The target is a GXWXG domain-containing protein from Lichtheimiaceae.

Target sequence: MAPTPEEKFAQLIIKKDDPVDPSVEEEIYNQLKPIEPKFLFGKWDGGCLNDGHAEIPGLKEIRWVGINFFSERDVEPVVVLNDAGEHVWYEKLGRAQLRQVMFRGVLSTAMLYDDIPTIDHLRYVNDDLVMGASDIKGSEENGIFYFFLQRQKNN

Starting nanobody, numbered sequentially along the chain: DVQLVESGGGLVQPGGSLRLSCAASGRTFYNMVHGWFRQAPGKAREFVVAIGHYGITYDAVSLEGRFTISRDNAKNTVYLQINSLRPEDTAVYYCASVKVKKNLNPYDPSDYDYWGQGTLVTVSS

Here is the predicted structure of the unmutated complex.
């Protein structure tokens, strides 16, 4: 049987450093199911595939590692590693909120930055994994930046 | 198109400080890299400092941290704080900008698409 889009994406993440064509990410993303805001509450580890996107070097330089969703109106959208290896909120990119937004014909939860013109459209992969499409106003020639979030395990 | 206008240049004494401004107008974009370059008489244009859209700064090591860039996205303005001024800092200072793209090198003036007219900084000897 052919793998589902969810299974395809989960397999790509296992080898996230292998080169991938952005069209593969787009095809998978467009088939994913919506999520509600409450699904996201909690702390999530972030990453992206090796698709050559113009955003990747900057995210590596700030050492981006995740997103913290405290409530619909209280989101720390960029969490980075400091020199001590601790997860800290990257204050320079501010805070965000969650709204349901129609994107590519699907109404799902998006993260809207408070201070920058970026909307991250999130879709379901499994109970601990979502795929995001970052729509950066003014950066259309670079294409959509695709990323993933893995739910952190509380210990 | 983006238009850039520098201001704040002038005559200063050695050891002094100066703050330059670069006002952006027109079709500005959030995802811009902004840089400051300078050109002394008879010399090539030289990289000073840049700031990316994520707030990471790129510094010229030879300038020993005396030059600090910042940006105010709400005002579409980029700033250059110059401390501990020396006579060799005398130059025309240029603001430059470019939209984020693949293989962008913030240190390379040929990668910048938009340029201001410059503002003169003179440090008395």

All structures and binding outcomes here are computed predictions, untested by experiment.

## Design 1

What happens when the binder takes Y30N in CDR1 with I56N and Y58V in CDR2? Predicted binding is weaker than for the starting design. N30 gives up most of tyrosine's packing against target I116 and P117, and V58 loses the hydrogen bond to target E61. N56 gains a hydrogen bond to E61, apparently too little to compensate.

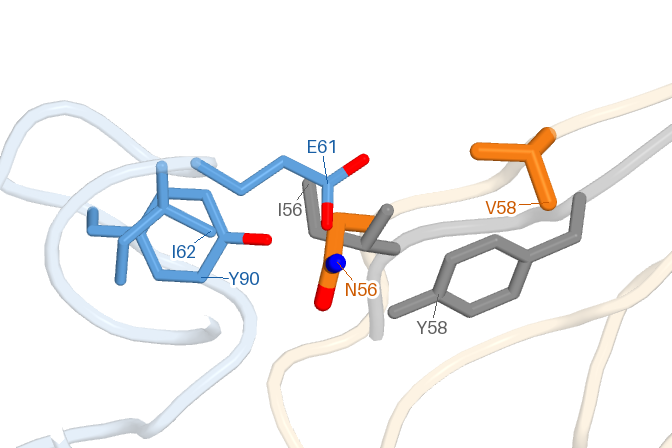
I56N and Y58V near target E61, I62 and Y90, with old side chains gray, new ones orange and target residues blue. In every panel, a dashed line is a polar contact in that particular model; the description keeps to bonds found in a majority of the models.

## Design 2

How does Y58F fare alone? Predicted binding is about the same as at the start. Without its hydroxyl, the ring cannot hydrogen-bond to target E61 and only grazes it, suggesting that this bond contributes little.

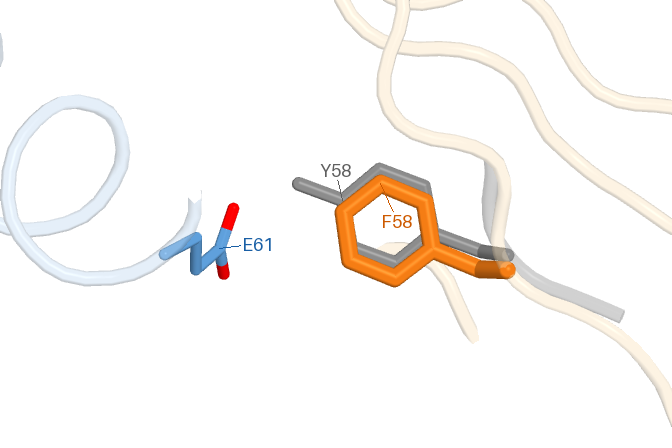
Y58F beside target E61.

## Design 3

Does V100I in CDR3 make a difference? The modelled interface holds steady. Isoleucine keeps valine's contact with target A54 and its backbone hydrogen bond to target N142. The larger side chain also reaches target E55, without evident benefit.

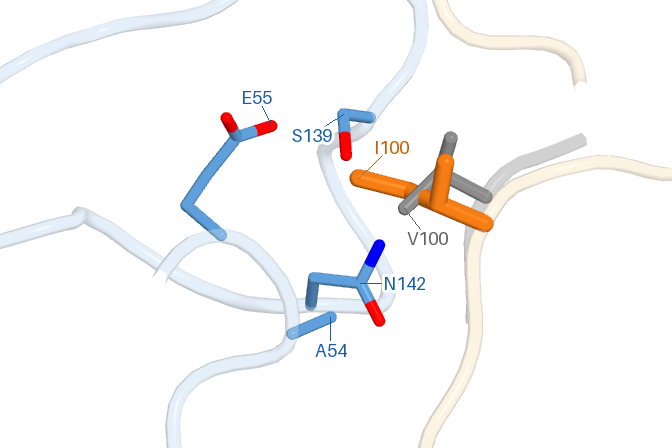
V100I among target A54, E55, S139 and N142.

## Design 4

What does removing a CDR1 side chain with Y30G do? Predicted binding hardly changes, so the starting design remains the best design so far. Packing against target I116 and P117 disappears, as does the salt bridge from binder K99 to target E141. The contacts do not explain why these losses are tolerated.

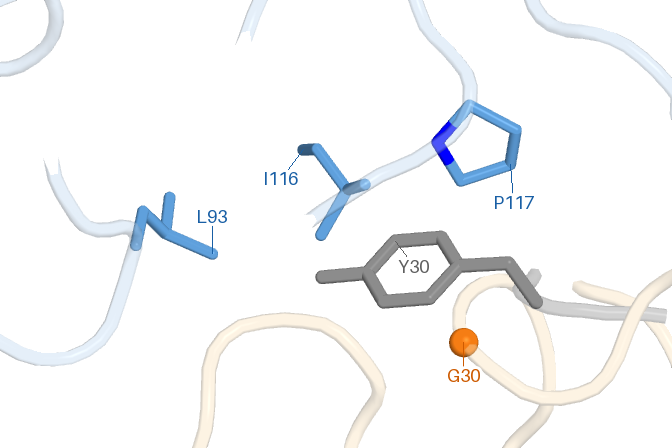
Y30G near target L93, I116 and P117.

## Design 5

What comes of exchanging isomers with I56L in CDR2? The modelled interface improves, and this becomes the best design so far. Both residues lie against target E61 and I62, so the contacts alone do not explain the gain. Leucine branches farther from the backbone and may fit this target helix more comfortably.

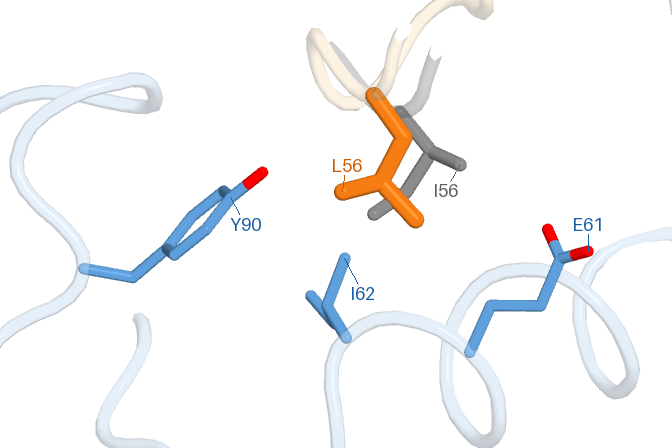
I56L beside target E61, I62 and Y90.

## Design 6

With L56 carried forward, what do T28R, H53Q and K102L do? Together they weaken predicted binding. R28 in CDR1 gains a salt bridge to target E141, Q53 in CDR2 keeps a hydrogen bond to target E55, and L102 in CDR3 touches target P57 as well as A54. These seemingly favorable contacts leave the decline unexplained.

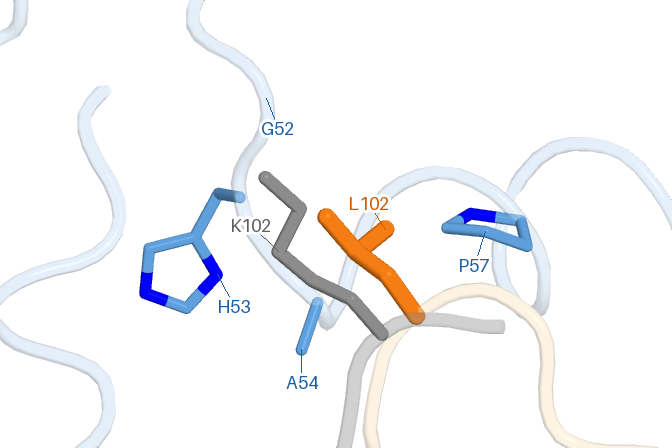
K102L near target G52, H53, A54 and P57.

## Design 7

How does the binder respond to Y54M in CDR2? Predicted binding stays level with the best design so far, and the substitution is not kept. Methionine loses the hydrogen bond to target E55 but preserves packing against target G58, L59, I62 and L93, and the backbone bond to target Y90. Binder N31 also gains a hydrogen bond to the backbone of target G138. Covering the nonpolar patch may matter more than having tyrosine's hydroxyl.

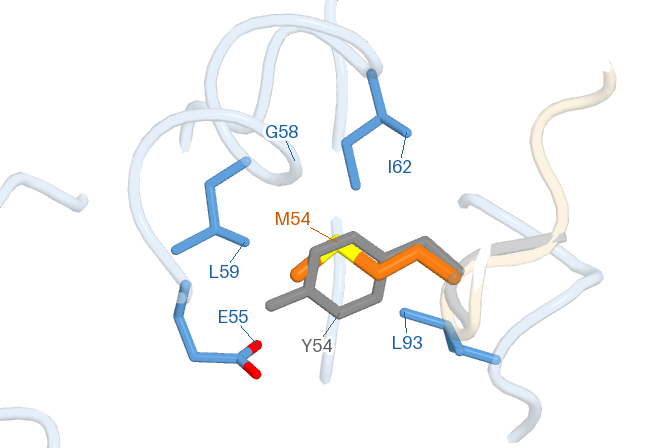
Y54M among target E55, G58, L59, I62 and L93.

## Design 8

What follows from K99R, which keeps a positive charge in CDR3? The modelled interface is neither better nor worse. Lysine's salt bridge to target E141 is lost, and arginine only brushes target G138. The bridge may be worth little, as is common when water competes for charged groups.

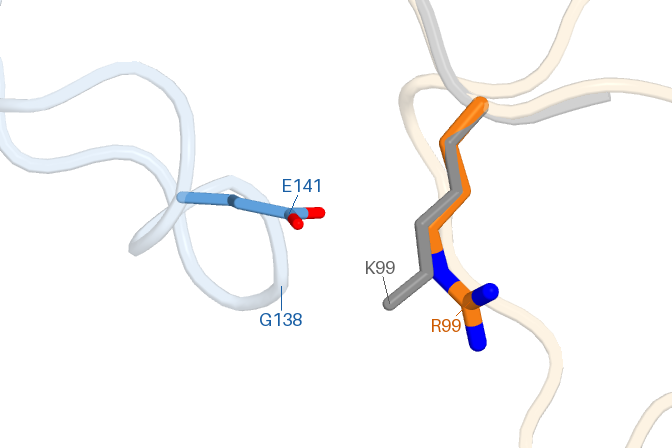
K99R near target G138 and E141.

## Design 9

How do H53R, V100N and K102M work together? The modelled interface deteriorates. R53 forms a salt bridge with target E55, and M102 spreads across target G52, H53, A54 and P57. N100 hydrogen-bonds to target E55 and the A54 backbone, but loses valine's packing and its backbone bond to target N142. The new polar contacts may not repay the cost of shedding water, though no substitution can be singled out.

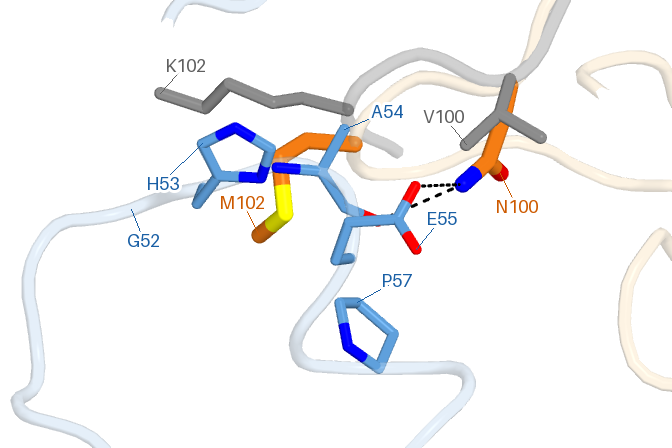
K102M and V100N near target G52, H53, A54, E55 and P57.

## Design 10

What if Y54M is joined by G55D and V100G? Predicted binding is far weaker, and the binder cannot be placed reliably. Y54M alone is tolerated, which points to the other substitutions or the combination. Aspartate may disturb the loop where binder G55 makes a backbone hydrogen bond to target K92, while V100G removes the side chain that meets target A54.

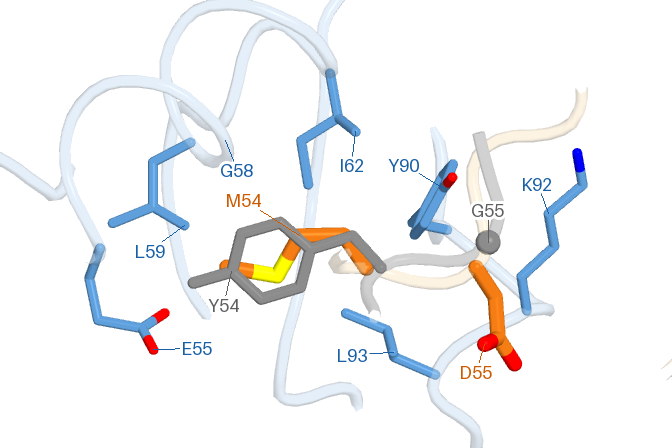
Y54M and G55D with target E55, G58, L59, I62, Y90, K92 and L93.

## Design 11

Where do N31M in CDR1 and Y54V and Y58R in CDR2 lead? They lead to weaker predicted binding. M31 loses the hydrogen bond to target S139, the short V54 no longer reaches target L59 or I62, and binder V100 stops packing against target A54. R58 replaces a hydrogen bond to target E61 with a salt bridge. Lost packing is a plausible cause, but it is not isolated here.

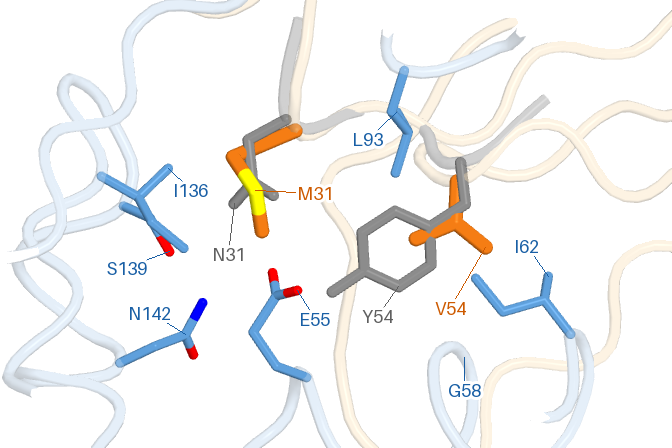
Y54V and N31M with target E55, G58, I62, L93, I136, S139 and N142.

## Design 12

What is the effect of Y54D alone? The modelled interface deteriorates sharply, leaving no trustworthy arrangement of the complex. A short, charged side chain replaces the ring that covers target G58, L59, I62 and L93. Burying a carboxylate on this nonpolar patch, near the negative target E55, is probably costly.

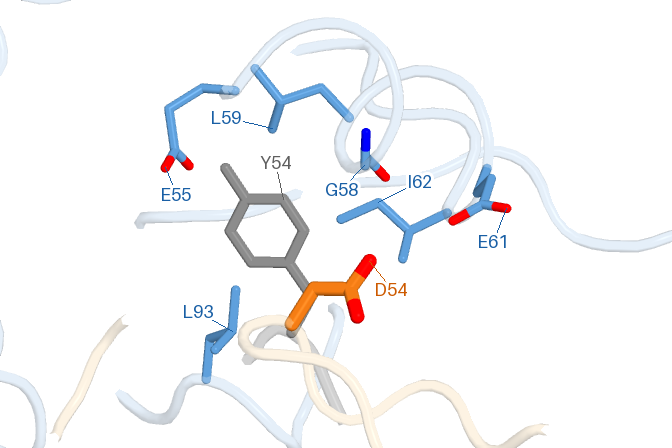
Y54D laid onto the earlier design's pose, with target E55, G58, L59, E61, I62 and L93.

## Design 13

How does the larger ring of Y58W fare? Binding is predicted to be weaker. Tryptophan loses the hydrogen bond to target E61 and finds no lasting contact, although binder N31 gains packing and a hydrogen bond at target G138. Since Y58F loses the same bond harmlessly, tryptophan's bulk is the likelier problem.

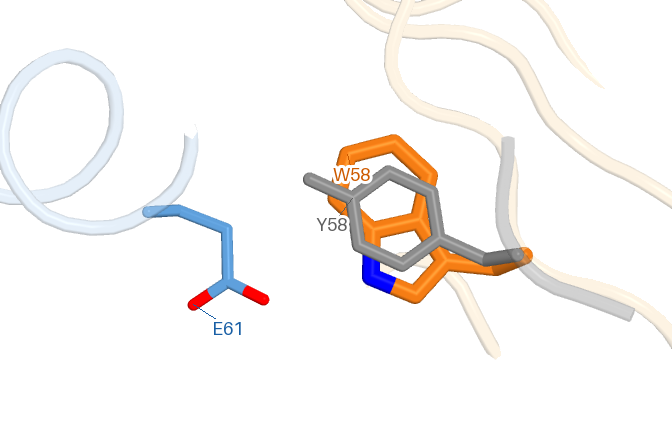
Y58W beside target E61.

## Design 14

Does an aromatic ring, through L56F, change anything? Predicted binding is much the same, so L56 stays. Phenylalanine rests against target E61 but loses leucine's contact with target I62. The position seems to accept more than one hydrophobic shape.

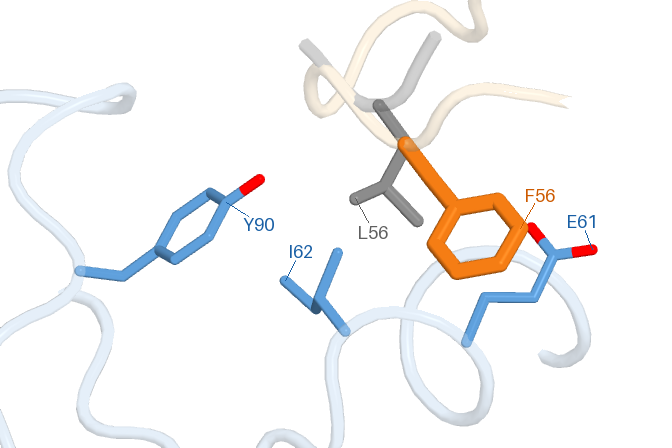
L56F near target E61, I62 and Y90.

## Design 15

What does H53M in CDR2 do by itself? Predicted binding becomes much weaker. Methionine touches target E55 but cannot replace histidine's hydrogen bond to it. Binder K102 also loses contact with target A54, while binder N31 gains a bond to the target G138 backbone. The E55 carboxylate probably needs a polar partner here, though the designs with Q53 and R53 suggest that having one is no guarantee.

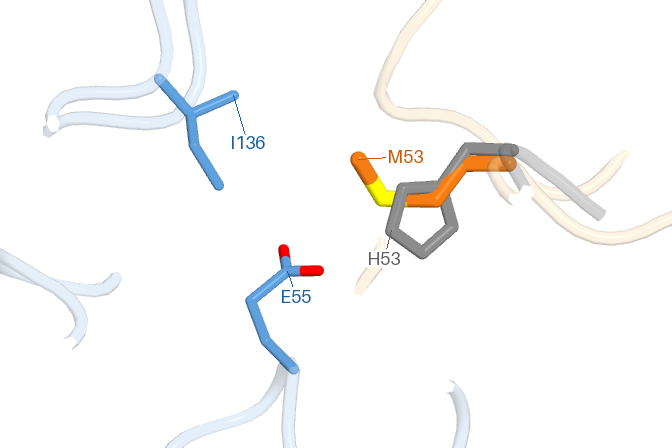
H53M near target E55 and I136.

## Design 16

What results from combining Y54L, Y58H and K102T? Predicted binding is stronger, and all three join L56 in the best design so far. L54 drops the hydrogen bond to target E55 but still covers target G58, L59, I62 and L93. H58 only skims target E61, and T102 maintains contact with target A54. Binder N31 shifts its hydrogen bond from target S139 to the backbone of target G138 and packs there too. This design alone cannot show which substitution helps.

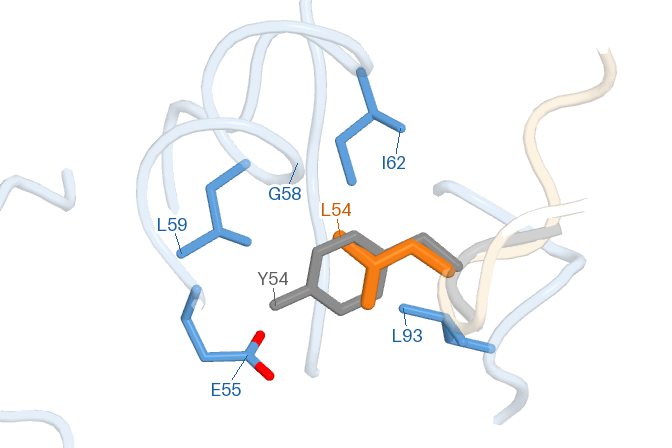
Y54L among target E55, G58, L59, I62 and L93.

## Design 17

How does that design take Y30N, H53R and L54F? The modelled interface deteriorates greatly, and no dependable binding position emerges. The substitutions replace Y30 against target I116, P117 and I136, binder H53 at target E55, and L54 on the nonpolar patch. Altering these sites together may be too disruptive, but the individual effects are unknown.

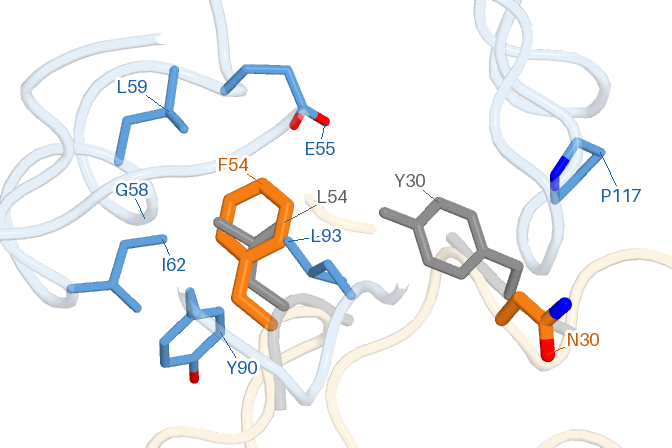
L54F and Y30N with target E55, G58, L59, I62, Y90, L93 and P117.

## Design 18

What happens when L54Y restores tyrosine while H58 and T102 remain? Predicted binding is weaker, so leucine stays. Tyrosine covers the same patch and regains its hydrogen bond to target E55, while binder N31 and H58 bond to target S139 and E61, respectively. However, binder Y30, N31 and H53 lose packing against target I136, G138 and E55, respectively. This reversal shows that leucine helps in this modelled background, perhaps by letting its neighbors settle closer to the target.

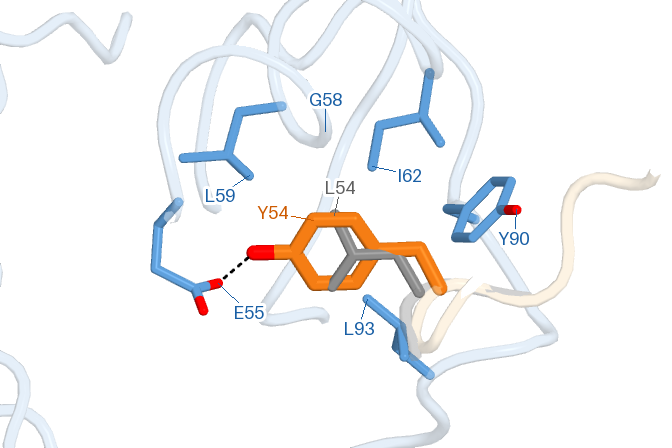
L54Y among target E55, G58, L59, I62, Y90 and L93.

## What the target wants

The best overall is design 16, carrying Y54L, I56L, Y58H and K102T. Its predicted binding is far stronger than the starting design's, and its interface is modelled with moderate confidence.

Final sequence: DVQLVESGGGLVQPGGSLRLSCAASGRTFYNMVHGWFRQAPGKAREFVVAIGHLGLTHDAVSLEGRFTISRDNAKNTVYLQINSLRPEDTAVYYCASVKVKTNLNPYDPSDYDYWGQGTLVTVSS

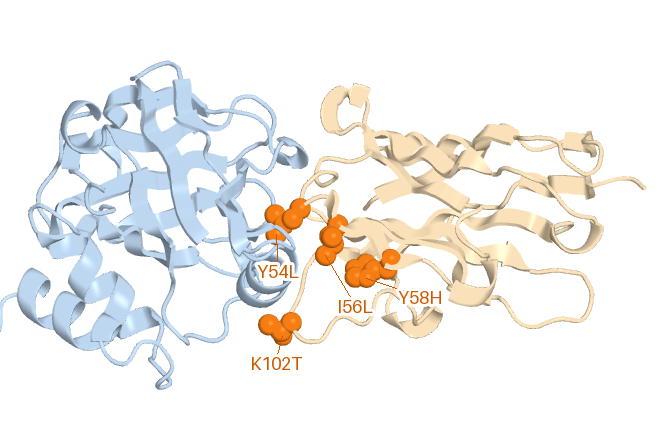
The whole final complex, with the target pale blue, the binder pale orange and side chains that differ from the start as orange spheres.

The predictions favor an interface centered on CDR2. Binder position 54 suits a hydrophobic side chain that covers target G58, L59, I62 and L93, with leucine preferred to tyrosine. At binder position 56, beside target E61 and I62, leucine does better than isoleucine, and phenylalanine roughly matches leucine. Binder H53 is best kept as the hydrogen-bond partner of target E55. Keeping binder G55, whose backbone bonds to target K92, also seems prudent, although it is changed only in combination.

The other loops add support. In CDR1, Y30 lies against target I116, P117 and I136, and the polar N31 bonds to the target G138 backbone. In CDR3, valine or isoleucine at position 100 meets target A54 and N142, and T102 also touches A54. The binder's Y30 ring, K99 salt bridge and position 58 hydrogen bond each appear dispensable in the backgrounds tried.

The predictions argue against aspartate at binder position 54, methionine at 53 and tryptophan at 58. Designs that add salt bridges alongside other substitutions also fare worse. What they favor is well-fitted nonpolar packing beside a preserved hydrogen bond from binder H53 to target E55.